Tuning a nanobody against ribosomal protein uL22

The surface this nanobody covers on the large ribosomal subunit protein uL22 is mostly helical, with a short loop at one edge. It mixes hydrophobic side chains with acidic and basic ones, and the nanobody meets it mainly through its CDR3 loop, with help from CDR1 and the N-terminus. All the structures and binding outcomes here come from computation, and none has been measured.

The target sequence: MQVQALTRNTRMSPKKVREVARQIQGRRVPDAVDLLTLIPRKSARLLAKTLKSAIANAENNNNLSADDLVVTRALVENGPVLKRYKAGPRGSAMPRRKKMSHIRIVLSDEAKKN

The starting nanobody: QVQLVESGGGLVQAGGSLTLSCVASGRTSRLQTMGWFRQAPGKEREFVAAISTRDGSTNYADSVKGRFTISRDDAKNTVYLQMNSLKPEETAVYYCAATLSSYASIYDEIYVYWGQGTQVTVSS

Co-folded model of the target and the binder:
Amino acid sequence: MQVQALTRNTRMSPKKVREVARQIQGRRVPDAVDLLTLIPRKSARLLAKTLKSAIANAENNNNLSADDLVVTRALVENGPVLKRYKAGPRGSAMPRRKKMSHIRIVLSDEAKKN
Amino acid sequence: QVQLVESGGGLVQAGGSLTLSCVASGRTSRLQTMGWFRQAPGKEREFVAAISTRDGSTNYADSVKGRFTISRDDAKNTVYLQMNSLKPEETAVYYCAATLSSYASIYDEIYVYWGQGTQVTVSS
């Protein structure tokens, strides 16, 4: 049984989010929550938000327990690129690109079985 | 599958005391940390206190240290927040929260389960 959650348009580059996503993939949900608690980066809190949604989907919609779940996939997809401008020297506009991410977490109870 | 129910809120005069309770029900044996957050009108929700069952460690917001005490009764699946020397600015809805993490985190994104909240009003 697989359950997922997707958070779209997160204001953080995919590279930064992937650095933390790799650390939770393959972990049991309680261990993943511990890891995200200990990592002192905003990307860990963003992944924790999506993980929390996936847990709620599993428990509310599929009658699964978080203790029985494994993070089988922690995927970071490229989102839109926002075109931004900041004031430069003497009031000129300087273009900036802000990369956004989509975070997808897939949980399964089947990967726990021995 | 976890439910948290707060109680003990109410109206109290500045300098007074109040004890909040939070009872957990459902699959509670795996809850490692329980804590309290609060949200005043027009403000973001903020951390107050948390306690871990792993080693009994606690964490407190700087604004409440020395005045608030968090404790737990594992047999009743209940967490208490003793609030002393209350100030008017501590008027807020207080939420109980719980997580699978063994660490008493200050970040609300870590807390998976949340109660409905109880109102605390501190009059001057």
């Amino acid at each position: 049984m697989q359950v997922q959650a997707l958070t779209r348009n997160t204001r953080m580059s995919p590279k930064k989010v992937r650095e933390v996503a790799r650390q939770i993939q393959g972990r049991r949900v309680p261990d993943a929550v511990d890891l995200l608690t200990l990592i002192p980066r905003k990307s860990a809190r963003l992944l924790a938000k999506t993980l929390k949604s996936a847990i709620a989907n599993a428990e509310n919609n599929n009658n699964l327990s978080a203790d029985d779940l494994v993070v089988t996939r922690a995927l970071v997809e490229n989102g839109p690129v926002l075109k931004r401008y900041k004031a430069g020297p003497r009031g000129s506009a300087m273009p900036r690109r802000k990369k956004m991410s989509h975070i997808r977490i897939v949980l399964s109870d089947e990967a726990k079985k021995n | 599958q976890v439910q948290l129910v707060e109680s003990g809120g109410g109206l109290v005069q500045a300098g007074g005391s109040l004890t909040l309770s939070c009872v957990a029900s459902g699959r509670t044996s795996r809850l490692q940390t329980m804590g309290w957050f609060r949200q005043a009108p027009g403000k973001e929700r903020e951390f107050v206190a948390a306690i871990s069952t792993r080693d009994g460690s606690t964490n407190y917001a700087d604004s409440v240290k020395g005045r608030f005490t968090i404790s737990r009764d594992d047999a009743k699946n209940t967490v208490y927040l003793q609030m002393n020397s209350l100030k008017p600015e501590e008027t807020a809805v207080y939420y109980c929260a719980a997580t699978l993490s063994s660490y008493a985190s200050i970040y609300d994104e870590i807390y998976v389960y949340w109660g409905q909240g109880t109102q605390v009003t501190v009059s001057s």

Residues are numbered sequentially along each chain, not by an antibody scheme. Every mutation is in the nanobody, where positions 27 and 30 belong to CDR1 and 100 to 113 to CDR3. Each round is compared with the working design, the best one so far.

What does Y103→K do? It is predicted to diminish binding, so it is dropped. The tyrosine packs against the target's D34 and L38, while lysine lies against T37 and L38. It forms no salt bridge with D34, and a flexible charged chain is probably a poorer cover for this patch than a ring.

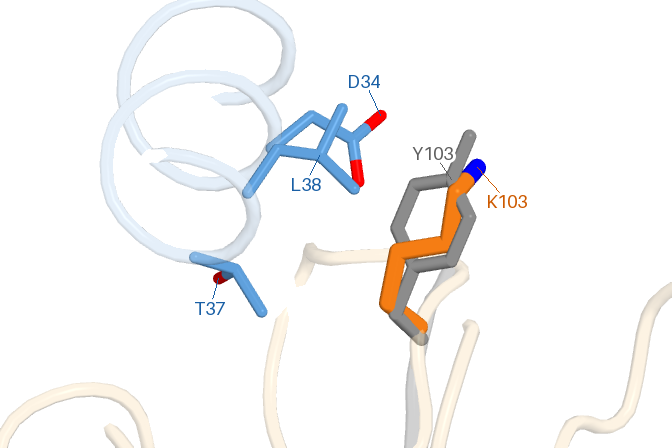
Y103→K beside the target's D34, T37 and L38, with the old side chain in gray, the new one in orange and target residues in blue. Each close-up shows one of several predicted models, with close polar atoms joined by dashes; the description keeps to bonds found in a majority of the models.

How about V112→I? This mutation is expected to enhance affinity, and it enters the working design. Both side chains rest on the target's I55, and isoleucine's extra carbon plausibly makes a snugger hydrophobic fit. The nanobody's S102 also gains a hydrogen bond to the target's D34.

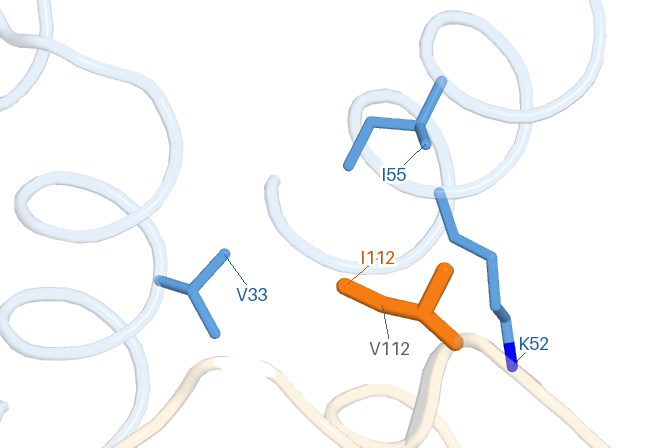
V112→I with the target's V33, K52 and I55.

What happens with I110→F? Predicted binding is about the same, and isoleucine stays. Phenylalanine keeps the packing on the target's L36 and T37 and extends it to A44, R45 and A48. Meanwhile the nanobody's R30 loses its salt bridge to the target's D67, which may offset the gains.

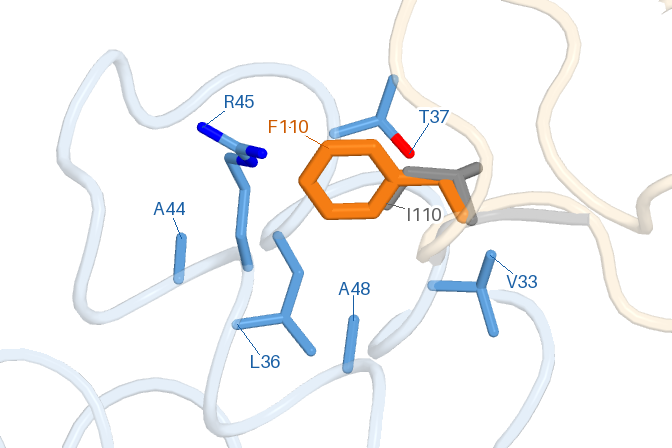
I110→F among the target's V33, L36, T37, A44, R45 and A48.

And I110→S? Serine is expected to reduce affinity sharply and is set aside. Where isoleucine packs on the target's L36 and T37, serine only grazes V33 and T37, and the nanobody's S101 and S102 lose hydrogen bonds to T37 and D34, respectively. A small polar group likely leaves this hydrophobic spot unfilled.

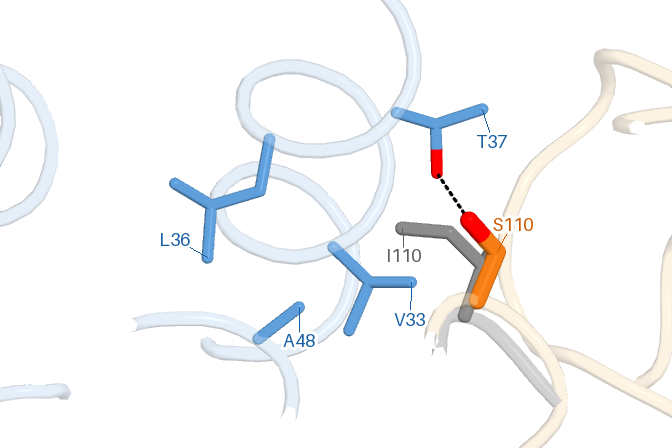
I110→S near the target's V33, L36, T37 and A48.

How does Y107→Q fare? It is predicted to diminish binding, and tyrosine remains. Both residues lie against the target's R45, so the contacts alone do not explain the loss. An aromatic face may simply be a better partner for arginine's flat, charged end than an amide is.

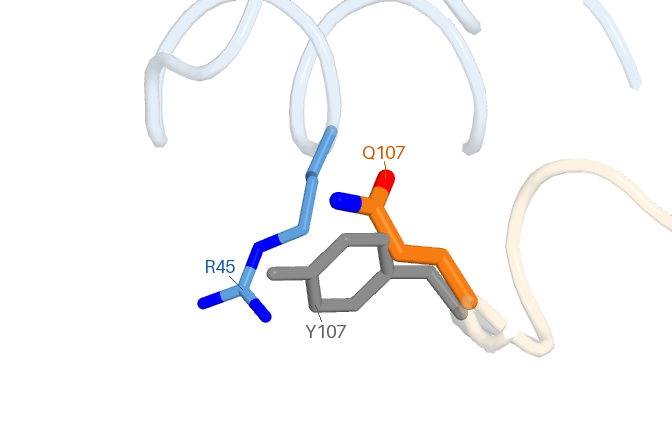
Y107→Q next to the target's R45.

What about Y103→R? Arginine is expected to reduce affinity and is not kept. It holds on to the target's L38 but gives up the tyrosine's packing on D34, and the neighboring S102 loses its hydrogen bonds to that aspartate. As with lysine, a nearby acid does not seem to make a positive charge useful here.

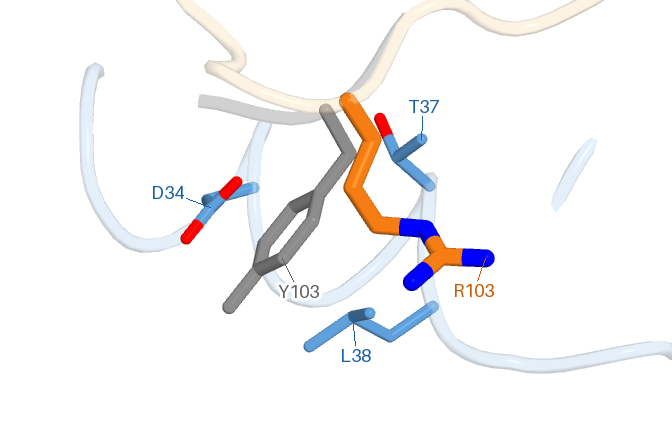
Y103→R with the target's D34, T37 and L38.

What comes of pairing R30→S with Y111→V? The pair is predicted to diminish binding greatly, and both are discarded. R30 packs and forms a salt bridge with the target's D67, and Y111 makes a backbone hydrogen bond to K52. Neither replacement keeps a steady contact, and the nanobody sits in a different pose. Either mutation, or both, could be responsible.

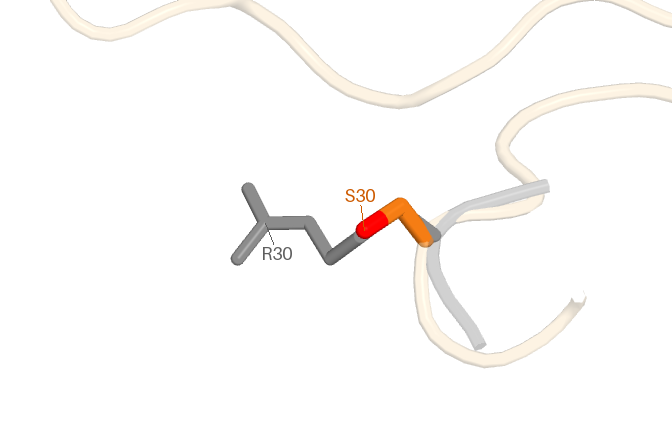
R30→S, with the old nanobody laid onto the new pose and no target residue close enough to draw.

What do L100→Y and D108→E do together? They are expected to enhance affinity, and both join the working design. Leucine packs on the target's P30, whereas the larger tyrosine also covers V33 and A66. Glutamate keeps the backbone hydrogen bond that aspartate makes to K52, and the nanobody's R30 moves its salt bridge from the target's D67 to D31. The wider hydrophobic contact is a plausible cause, but neither mutation is tested alone.

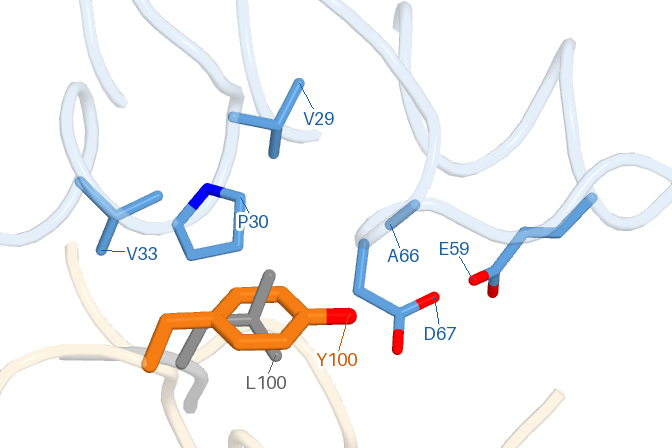
L100→Y among the target's V29, P30, V33, E59, A66 and D67.

Next, what is the effect of Y113→N? A large drop in affinity is expected, so the tyrosine stays. It both packs against the target's E59 and hydrogen bonds to it, while asparagine, probably too short, makes no lasting contact. The nanobody's Y100 picks up a hydrogen bond to E59, but its R27 loses polar links to S65, D67 and D68.

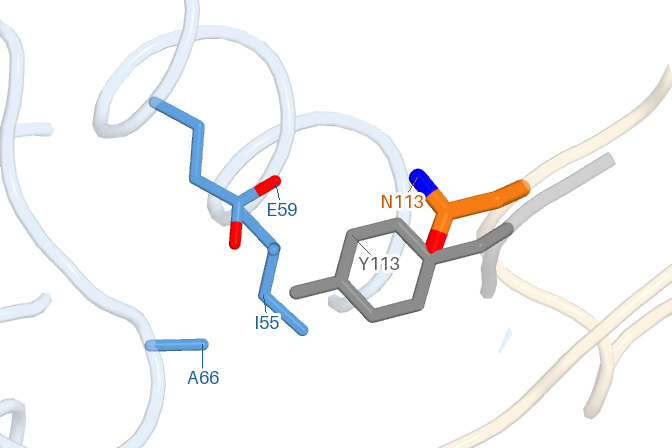
Y113→N near the target's I55, E59 and A66.

How do Y103→F and Y111→K fare as a pair? They are predicted to diminish binding severely and are dropped. Beforehand, Y103 packs on the target's D34 and L38, and the backbone of Y111 bonds to K52. The variant cannot be placed on the target with confidence, so its contacts are unknown and neither mutation can be singled out.

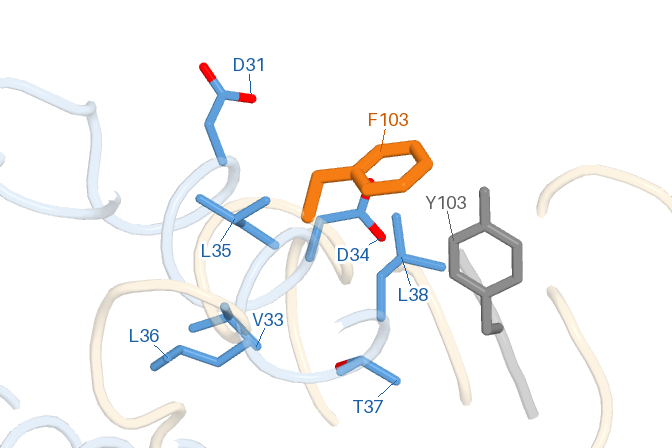
Y103→F, with the variant laid onto the earlier design's pose, near the target's D34, T37 and L38.

What does S102→T bring? It is expected to leave affinity essentially unchanged, and serine is retained. Threonine preserves the backbone and side-chain hydrogen bonds to the target's D34 and adds some packing there. The shared hydroxyl seems to do the same job, with no net benefit from the methyl group.

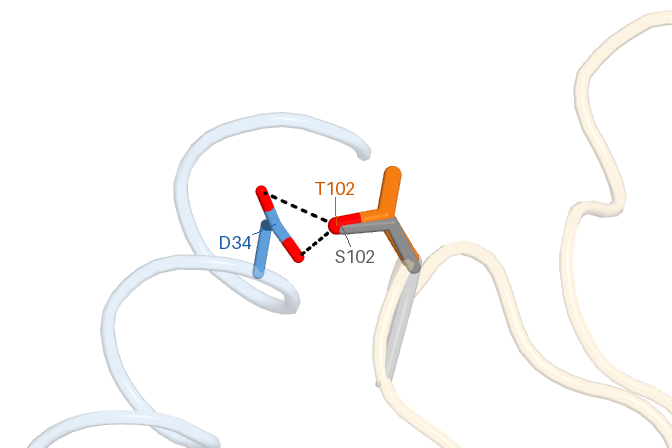
S102→T beside the target's D34.

What if S101→R is combined with Y107→E? The combination is expected to reduce affinity steeply and is rejected. S101 hydrogen bonds to the target's D34 and T37, and Y107 rests on R45. Each new residue is opposite in charge to a target neighbor, yet no reliable pose emerges. Crowding at 101 or loss of the ring at 107 might contribute, though there are no contacts to check.

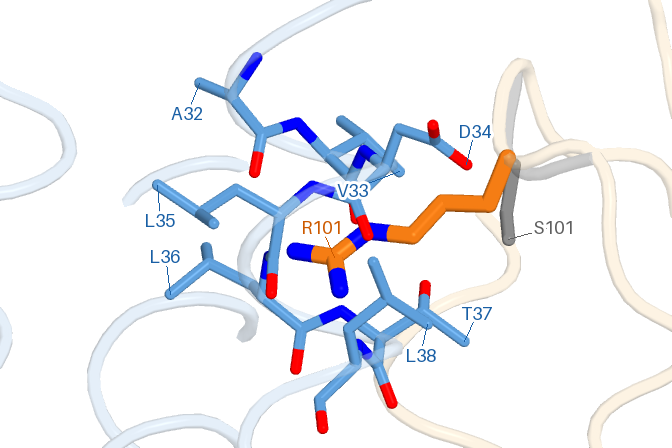
S101→R, with the variant laid onto the earlier design's pose, near the target's V33, D34 and T37.

How does E109→L turn out? Binding is predicted to diminish greatly, so glutamate stays. It only brushes the target's R45, A48 and K52, while leucine packs on R45 and K49. However, the nanobody's E108 loses its backbone hydrogen bond to K52. An acid probably suits these basic surroundings even without close contact.

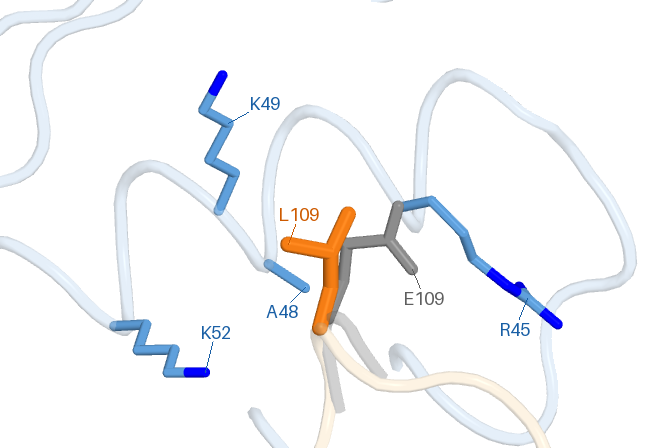
E109→L among the target's R45, A48, K49 and K52.

And what of S105→L? This mutation is expected to reduce affinity by a wide margin and is left out. Serine hardly reaches the target's T37, and leucine packs against it. But the nanobody's S102 loses a hydrogen bond to D34 and its I110 slips off L36, suggesting that the added bulk displaces more valuable parts of the loop.

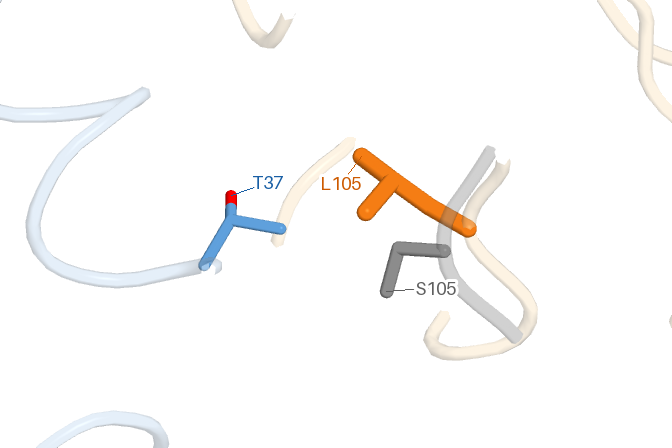
S105→L next to the target's T37.

What does I110→F do in the present working design? This time it is predicted to boost binding, and it is adopted. The ring again adds the target's A44, R45 and A48 to isoleucine's contacts with L36 and T37. The nanobody's Y100 gains a hydrogen bond to D67, although S101 loses its bond to T37 and S102 those to D34. Only Y100 and E108 distinguish this background from the earlier attempt, so the ring's value appears to depend on one or both.

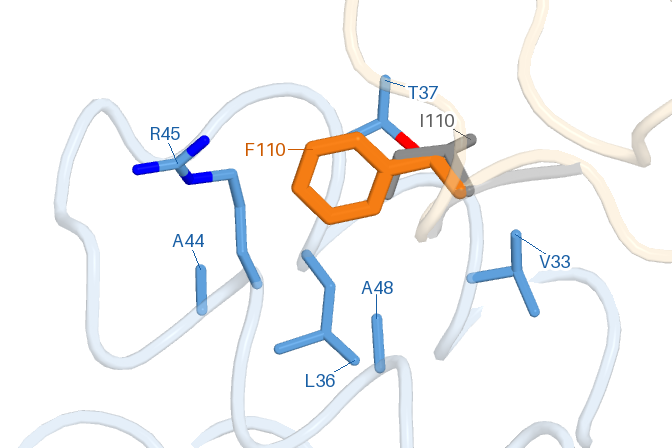
I110→F with the target's V33, L36, T37, A44, R45 and A48.

What follows from Y100→V together with I112→Y? Affinity is expected to fall sharply, and neither is kept. Valine touches only the target's V33, giving up the tyrosine's packing on P30 and A66 and its hydrogen bond to D67. At 112, tyrosine meets the same V33, K52 and I55 as isoleucine. The lost coverage at 100 is the more visible change, but a ring at 112 could also be too bulky.

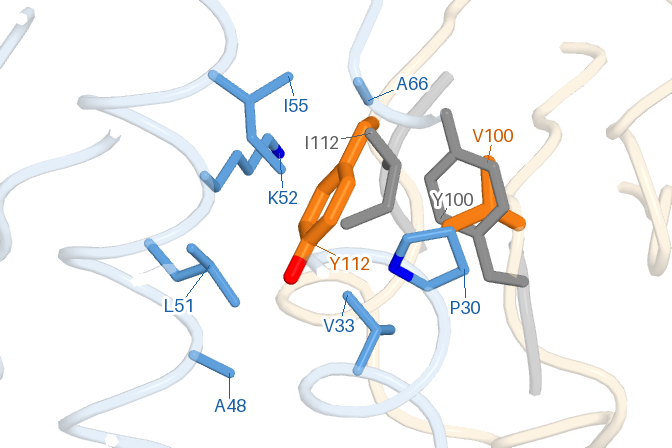
Y100→V and I112→Y near the target's P30, V33, K52, I55 and A66.

How about S102→R with Y107→F? Predicted binding holds about level, and the working design stands. Serine now has only a glancing contact with the target's D34, whereas arginine makes a salt bridge and a backbone hydrogen bond to it. Phenylalanine packs on R45 as tyrosine does. That fits the idea that the ring matters at 107, although the mutations could be masking each other.

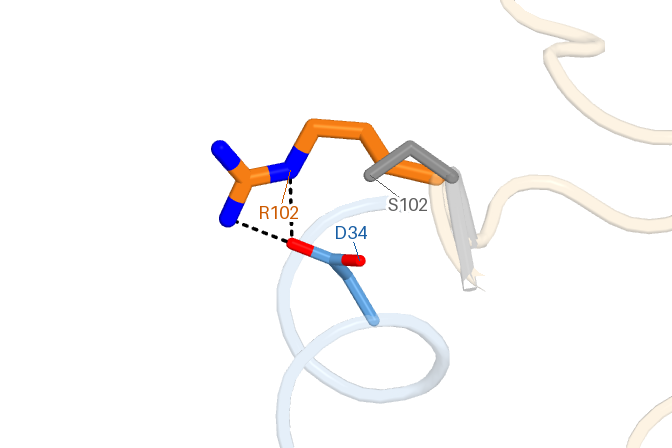
S102→R beside the target's D34.

What happens when R27→Y accompanies S101→D? Together they are predicted to diminish binding drastically and are discarded. R27 hydrogen bonds to the target's S65 and forms salt bridges with D67 and D68, while S101 bonds to D34 and packs on D34 and T37. The variant has no trustworthy pose. Removing a positive charge and adding a negative one, both beside acids, is a plausible but unconfirmed explanation.

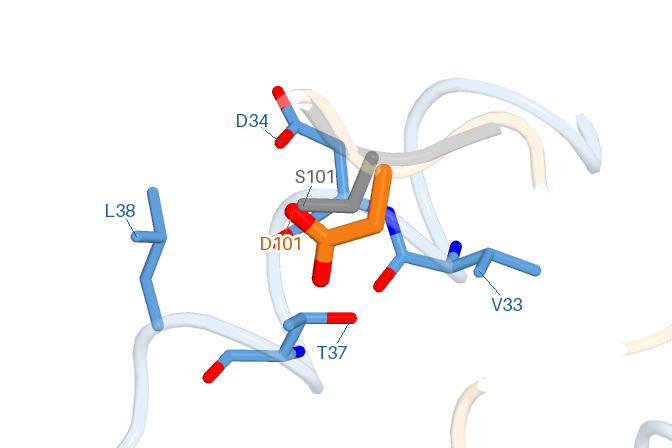
S101→D, with the variant laid onto the earlier design's pose, near the target's V33, D34, T37 and L38.

What about Y100→L with E109→Q? The pair is expected to reduce affinity greatly, so both are dropped. Leucine keeps the target's P30 and V33 but loses A66 and the hydrogen bond to D67. Glutamine merely skims R45, A48 and K52, where glutamate now packs on R45 and K49. Both the smaller side chain and the missing charge may contribute.

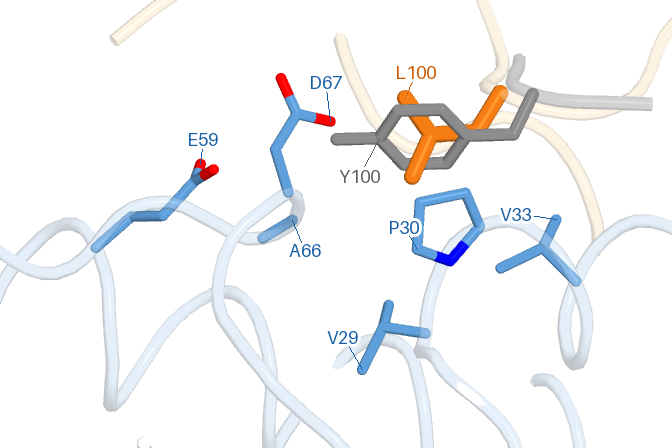
Y100→L among the target's V29, P30, V33, E59, A66 and D67.

The best design overall carries L100→Y, D108→E, I110→F and V112→I. It is predicted to bind far better than the starting nanobody, and its interface is modelled with confidence.

Its sequence: QVQLVESGGGLVQAGGSLTLSCVASGRTSRLQTMGWFRQAPGKEREFVAAISTRDGSTNYADSVKGRFTISRDDAKNTVYLQMNSLKPEETAVYYCAATYSSYASIYEEFYIYWGQGTQVTVSS

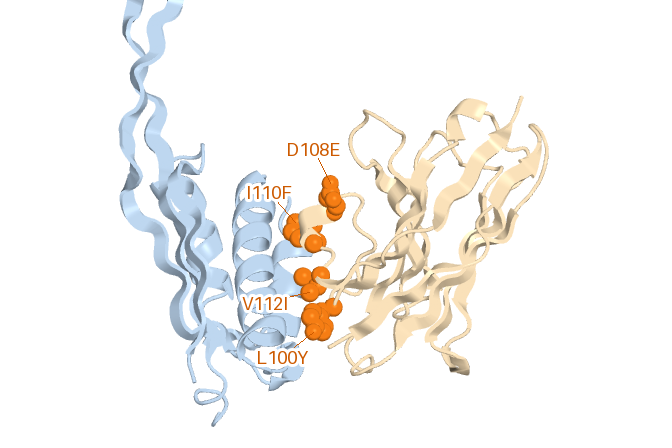
The final complex, with the target in pale blue, the nanobody in pale orange and side chains that differ from the start as orange spheres.

For this target, the predictions favor a CDR3 that covers the helices with hydrophobic and aromatic side chains. That means isoleucine at 112 against the target's I55, tyrosine at 100 over P30, V33 and A66, and, with Y100 and E108 in place, phenylalanine at 110 reaching from L36 to A48. They also favor keeping tyrosine at 103 on L38, a ring at 107 on R45 and tyrosine at 113 on E59.

Around that core, the favored pattern is an acid at 109 near the target's R45 and K49, and backbone hydrogen bonds from 108 and 111 to K52. Serine at 101 beside D34, tyrosine at 111 and the arginines at 27 and 30 facing the target's acids look worth keeping, though they are only ever changed in pairs. Position 102 appears more tolerant.

The predictions argue against a positive charge at 103, small polar residues at 110 or 113, and leucine at 105 or 109. An added contact does not seem worth having if it unsettles the rest of the loop.